The target was a RidA family protein.

Target sequence: MKRAVETGISKHGRPFEWVIVSNGICYTAAAPMHANGTPETGPIRTQARLALGNLAKQLKAAGGSMADVVQVMLYVTDRGHIDPITEEWSVAFPKPYPNRATVIVKEIGVRGVGMVVMATAHLGAGGKGGKAARAATRTAKRPAKKRTSKKR

Starting binder sequence: LDAEAEELDDGRLRVTILSDSGYPLLVFDIDVDTNEVTYPADFQDSANLIEKVKATVESDDTITVTVELESGITLELVYERED

Predicted complex (target, then binder):
Amino acid sequence: MKRAVETGISKHGRPFEWVIVSNGICYTAAAPMHANGTPETGPIRTQARLALGNLAKQLKAAGGSMADVVQVMLYVTDRGHIDPITEEWSVAFPKPYPNRATVIVKEIGVRGVGMVVMATAHLGAGGKGGKAARAATRTAKRPAKKRTSKKR
Amino acid sequence: LDAEAEELDDGRLRVTILSDSGYPLLVFDIDVDTNEVTYPADFQDSANLIEKVKATVESDDTITVTVELESGITLELVYERED
């Protein structure tokens, strides 16, 4: 039996679900939508961050995570969107990355939206017991303390 | 992924998570004493991808910041004073 998952993102009364779970498979559509259902129409990187963040929230509400995503269709309205979105992808998904097809379309069904993600996740595919996401350690250099007069 | 940090004039620490090409992907400001997090205007959406942040003042010369992303990625930035 399929079930809908509450996401907190408004559907404006339209007859669809952001998330459906059936037989441990999570079907999602992640768009750059604010919780009140209004679209982010700003720069494509801003849209991508919101859409990928929405996907993370949707999967968490379904009992999964971004690690459970196995397949993605990325729709964009401009070829120039692909590289910026792909860079944002690198902080949104752990390895191994989901498979992906990218399709350039004339328009997405919400005006001003330049990208949308349809993702399929298998709940538990990310190996919840194997949480050895290795922490990456980086070192940044803090400036030396000033040795001259201390002025603000 | 890479990370940078800088101290702001108000004492907060600005942390930037960078792509392999050096592009800023996530940016936040943290008060290292309270662990309160704020976001620059152009990076408000970073909040959607960050699960948890913790800053620890290890010494006068060293601050450690741990970032857990919603994706499950964990980064540790060691911000060390130059000699």

All structures and outcomes described here were computed predictions, untested by experiment.

## Design 1: positions 1 and 43

The sequence containing Leu1Arg + Phe43Asp was predicted to bind more loosely than the starting design, which remained the running best. Binder Leu1 had rested against target Val91, and binder Phe43 against target Arg49. Replacing both hydrophobic side chains with charges may have spoiled that packing, but no reliable pose emerged to show it.

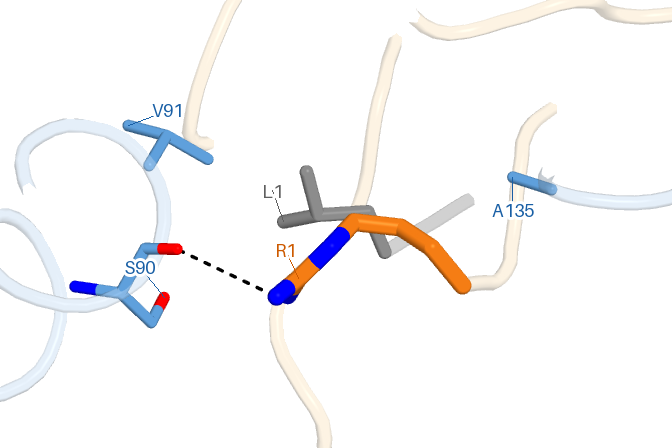
Leu1Arg, with the old side chain in gray, the new in orange, and target Ser90, Val91 and Ala135 in blue. Dashes in these pictures mark polar contacts in a single prediction; a bond that most other predictions lack is treated as absent in the text.

## Design 2: positions 19 and 51

Ser19Lys + Glu51Gln versus the running best: predicted weaker. Binder Ser19 had grazed target Glu87, while binder Glu51 had formed a salt bridge with target Lys60. Neutral glutamine cannot keep that charge pairing, a plausible cost, although the new complex was too uncertain to interpret.

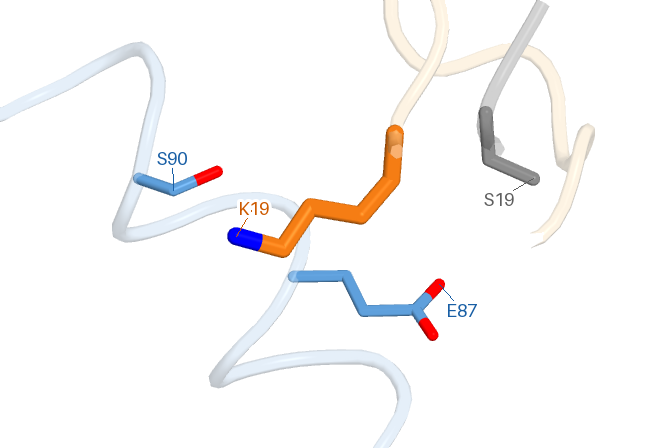
Ser19Lys with target Glu87 and Ser90.

## Design 3: positions 7 and 79

With Glu7Asn + Tyr79Ala applied, binding was expected to persist about unchanged, and neither swap was kept. Binder position 7 lost its salt bridge to target Arg142, and position 79 its packing along target Ala140 to Arg142. Either these contacts mattered little, or a new hydrogen bond from binder Ser19 to target Glu87 compensated.

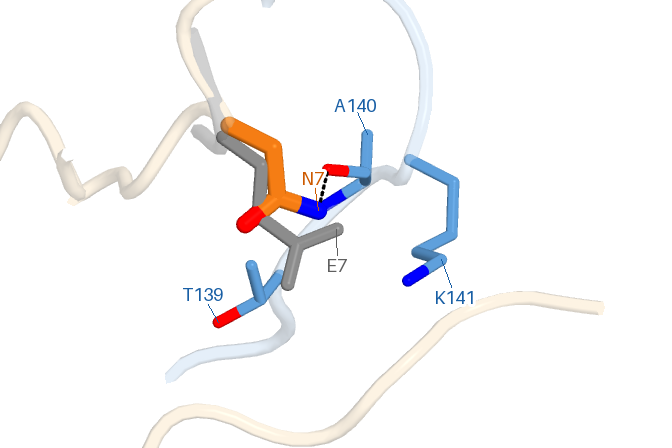
Glu7Asn, with the old binder laid onto the new pose, beside target Thr139, Ala140 and Lys141.

## Design 4: positions 25 and 43

The sequence containing Leu25Ser + Phe43Leu was predicted to bind more tightly and became the running best. Binder Leu25 had lain against target Glu87, Glu88 and Val91. Serine retained the Val91 contact and hydrogen-bonded to Glu88, suggesting that a hydroxyl suited this acidic patch better than a hydrocarbon. Binder Leu43 only brushed target Arg49, where phenylalanine had packed. The pose also moved, and neither swap could be credited alone.

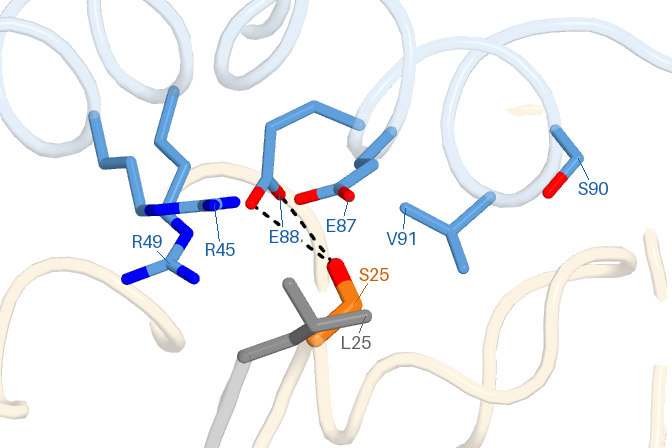
Leu25Ser among target Arg49, Glu87, Glu88 and Val91.

## Design 5: positions 1 and 49

Leu1Ser + Leu49Tyr versus the running best: predicted far weaker. Binder Leu1 had touched target Ser90 and Val91, and binder Leu49 had nestled against target Arg49 and Leu52. Serine offers less packing surface, and tyrosine may have been too bulky beside the target helix, but without a dependable pose both explanations remained conjecture.

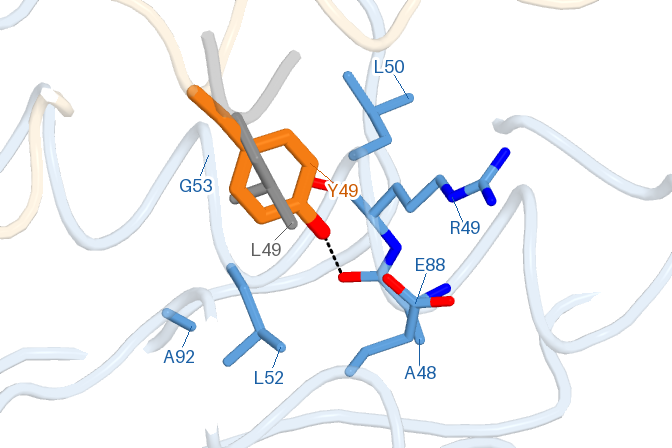
Leu49Tyr with target Arg49, Leu52, Gly53 and Glu88.

## Design 6: positions 5 and 45

With Ala5Val + Asp45Ser applied, binding was expected to strengthen, and both swaps were carried forward. In the binder's helix, Ser45 still packed against target Thr46 and Arg49, but a hydrogen bond to Arg49 replaced aspartate's salt bridge and its bond to Thr46. As the pose shifted, binder position 5 lost its backbone hydrogen bond to target Thr139. These contacts did not readily explain the gain.

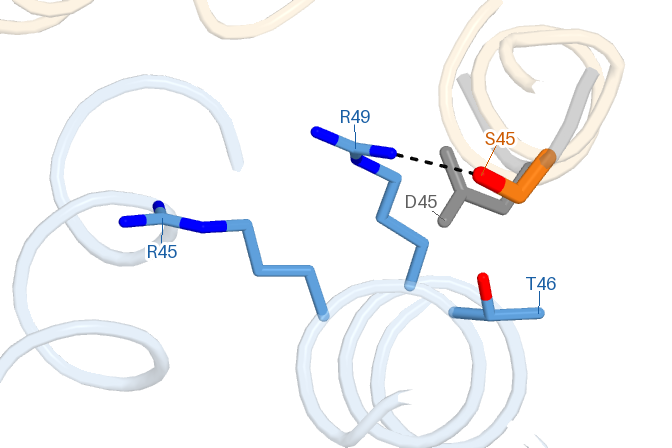
Asp45Ser beside target Arg45, Thr46 and Arg49.

## Design 7: positions 45 and 61

The sequence containing Ser45Asn + Asp61Glu was predicted to bind more loosely and was dropped. Binder Asn45 hydrogen-bonded to target Thr46 as well as Arg49, while binder position 61 made no lasting contact in either form. Since serine had also featured in a gain over aspartate, small size may have mattered more at position 45 than additional bonds.

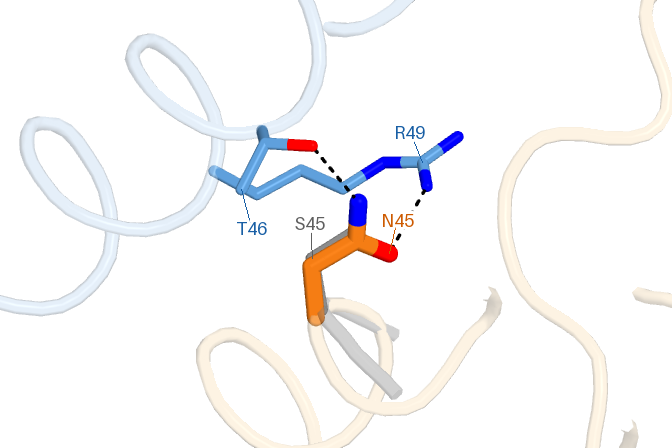
Ser45Asn with target Thr46 and Arg49.

## Design 8: position 70

Glu70Met versus the running best: predicted stronger, and the swap was kept. This binder loop residue gave up a salt bridge with target Lys60 to lie against target Ala56 and Lys57. Methionine probably suited the alanine methyl group and the lysine's hydrocarbon stem, and it costs less than glutamate to withdraw from water. The shifted pose also brought binder Glu76 and Leu77 into contact with target Ala135.

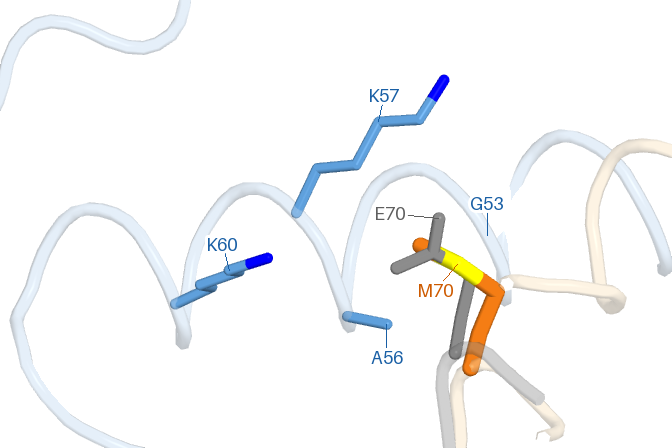
Glu70Met with target Gly53, Ala56, Lys57 and Lys60.

## Design 9: position 81

With Arg81Gln applied, binding was expected to stay about the same, so the running best stood. Binder Arg81 had sat near the like charge of target Arg147, whereas glutamine leaned on target Arg142. Any relief from repulsion may have been small, or offset by the loss of contacts with target Ala135.

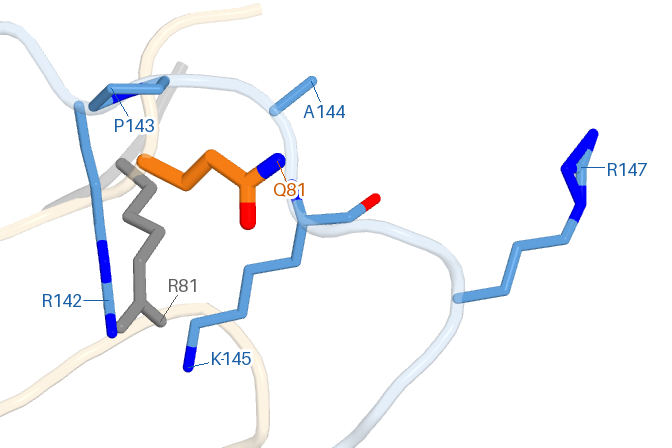
Arg81Gln near target Arg142, Lys145 and Arg147.

## Design 10: positions 21 and 26

The sequence containing Ser21Gly + Leu26Ile was predicted to bind more loosely and was set aside. Binder Ser21 had skimmed target Glu87, and binder Leu26 had pressed against target Val91; neither replacement held a steady contact. Isoleucine branches closer to the backbone and may have lacked leucine's reach, while glycine may have loosened its loop.

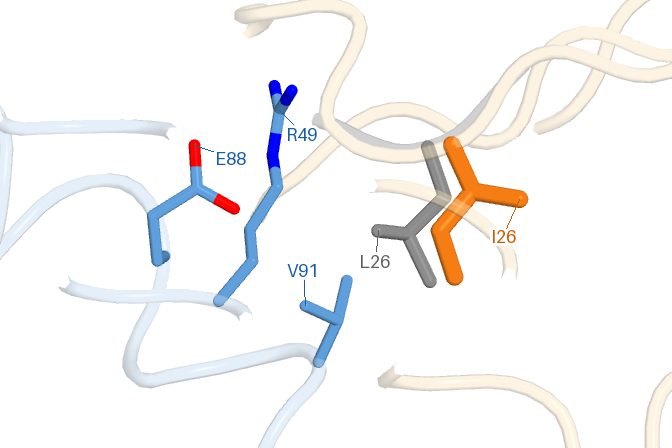
Leu26Ile with target Arg49, Glu88 and Val91.

## Design 11: position 21

Ser21Tyr versus the running best: predicted weaker, so serine stayed. The ring packed against target Thr86 and Glu87, where serine had made only glancing contact with Glu87. Elsewhere, binder Ser71 lost its hydrogen bond to the backbone of target Val91, and binder Leu1 and Leu77 lost some packing. Accommodating the larger residue apparently cost more than it contributed.

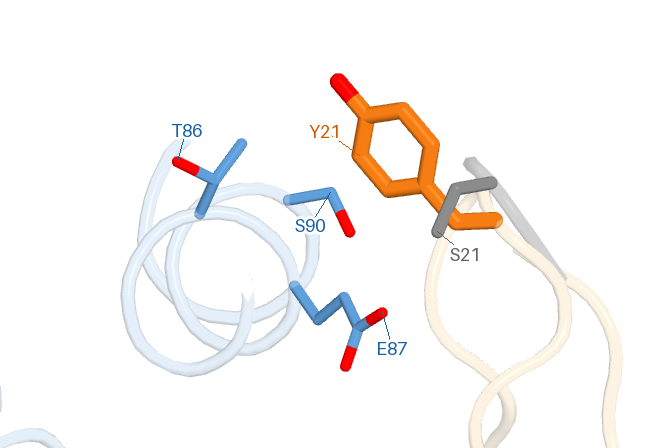
Ser21Tyr beside target Thr86, Glu87 and Ser90.

## Design 12: positions 7 and 70

With Glu7Arg + Met70Asp applied, binding was expected to weaken greatly, and the pair was discarded. No trustworthy pose was found. Aspartate probably forfeited methionine's packing against target Ala56 and Lys57, in keeping with the earlier preference over glutamate. Binder Glu7 had lain against target Arg147, so arginine there may have added repulsion.

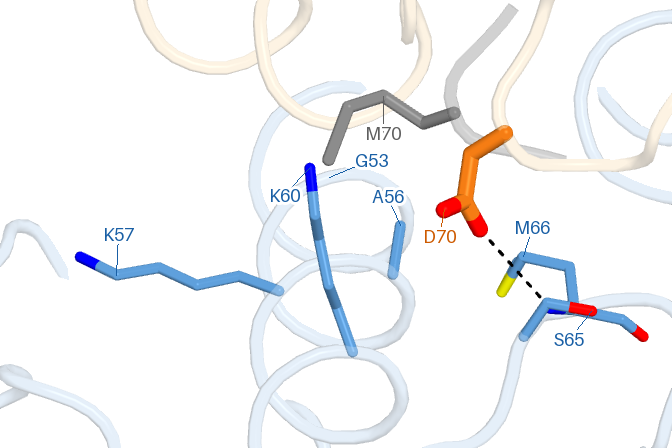
Met70Asp with target Ala56, Lys57, Lys60 and Met66.

## Design 13: positions 33 and 46

The sequence containing Asp33Val + Ser46Glu was predicted to bind far more loosely and was not kept. Before and after, binder position 33 had no stable target contact and position 46 merely grazed target Arg49. The pose moved and binder Ser25 slipped off target Val91, but the contacts left so large a decline unexplained.

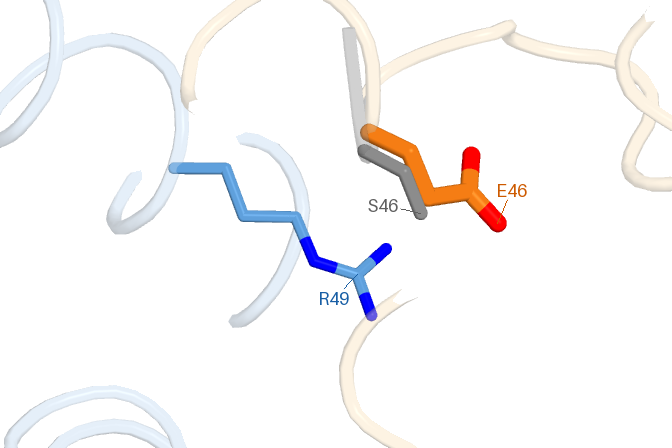
Ser46Glu beside target Arg49.

## Design 14: positions 5 and 73

Val5Ile + Ile73Met versus the running best: predicted roughly equivalent, and neither was adopted. Binder Ile5 reached target Thr137, where valine had lacked a steady partner, and binder Met73 added target Val91 to the existing contact with Pro94. The extra packing may have been cancelled by the loss of binder Ser71's hydrogen bond to the target backbone.

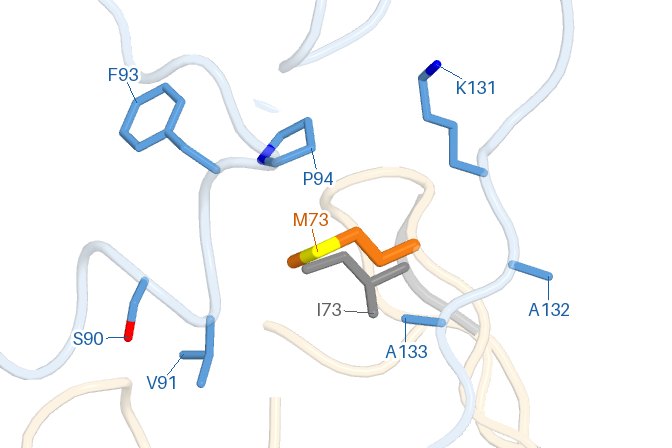
Ile73Met with target Val91, Phe93 and Pro94.

## Design 15: positions 23 and 82

With Tyr23Asn + Glu82Trp applied, binding was expected to strengthen, giving a new running best. Binder Tyr23 had hydrogen-bonded to target Arg45. Asparagine bonded instead to target Glu87, joined in the shifted pose by binder Ser19 and Ser21. Binder Trp82, like the glutamate before it, only brushed the target around Lys141. The gathering of donors around a carboxylate seemed the likelier benefit, though the swaps were not separated.

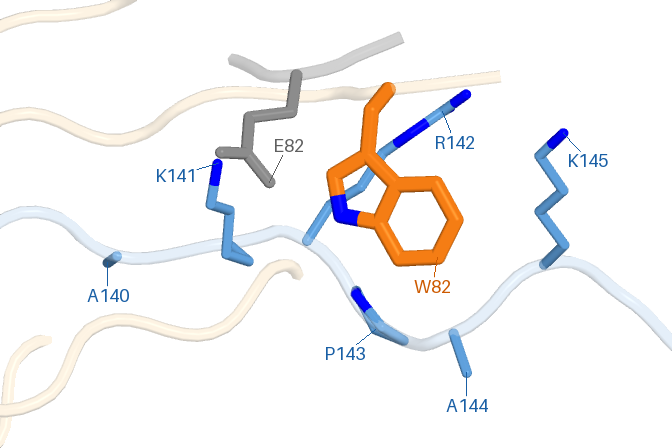
Glu82Trp alongside target Ala140 through Lys145.

## Design 16: positions 20 and 48

The sequence containing Asp20Asn + Asn48Asp was predicted to bind about as tightly, leaving the running best in place. Binder position 20 kept its contacts with target Ser90 but lost a salt bridge to target Lys95 and a hydrogen bond to target Tyr97. Binder Asp48 packed against target Arg49 and Leu50 as asparagine had. A new salt bridge between binder Glu80 and target Arg138 may have balanced the losses.

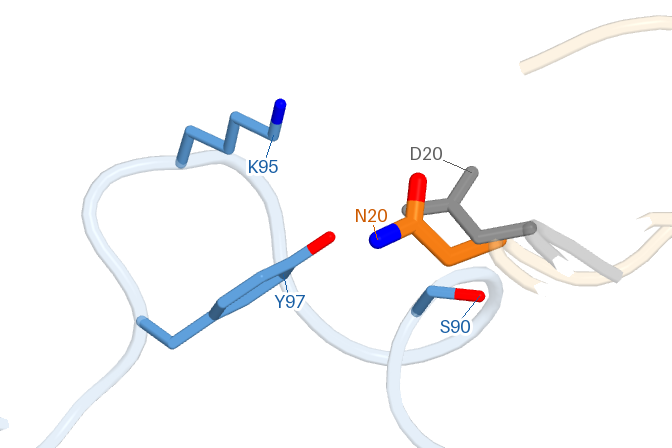
Asp20Asn with target Ser90, Lys95 and Tyr97.

## The resulting binder

Design 15 was the best overall, with a confidently modelled interface and far better predicted binding than the start. It carried Ala5Val + Tyr23Asn + Leu25Ser + Phe43Leu + Asp45Ser + Glu70Met + Glu82Trp.

Final binder sequence: LDAEVEELDDGRLRVTILSDSGNPSLVFDIDVDTNEVTYPADLQSSANLIEKVKATVESDDTITVTVELMSGITLELVYERWD

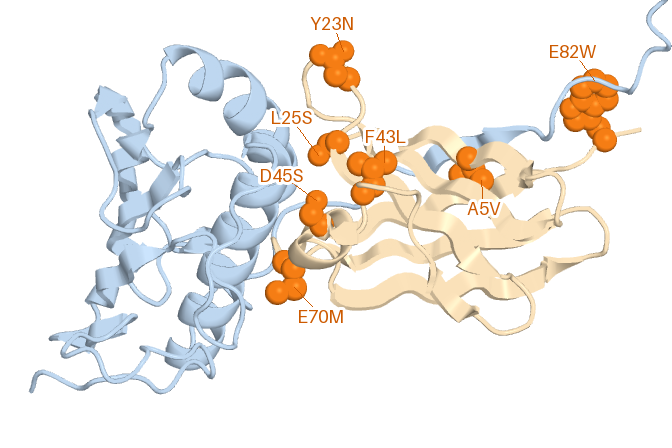
The whole final complex, with the target in pale blue, the binder in pale orange and side chains that differ from the start as orange spheres.

The predictions favored small, neutral hydrogen-bonding side chains opposite several of the target's charges: binder Ser19, Ser21 and Asn23 around target Glu87, binder Ser25 at target Glu88, and binder Ser45 at target Arg49. Hydrophobic residues completed the interface, with binder Leu26 on target Val91, Leu49 on target Leu52, Ile73 on target Pro94 and Met70 on target Ala56 and Lys57. Only methionine's benefit was isolated by a single swap. The best design also retained binder Leu1 and Ser71 at target Val91, and the salt bridge from binder Glu51 to target Lys60, whereas contacts around target Arg142 appeared dispensable.

The predictions disfavored an acid at binder position 70 and a bulky ring at 21. Less certainly, because the swaps came in pairs, they argued against replacing the leucines at 1, 26 and 49, enlarging Ser45, neutralizing Glu51, or combining valine at 33 with glutamate at 46. Overall, they favored matching each patch in size and polarity over simply adding contacts.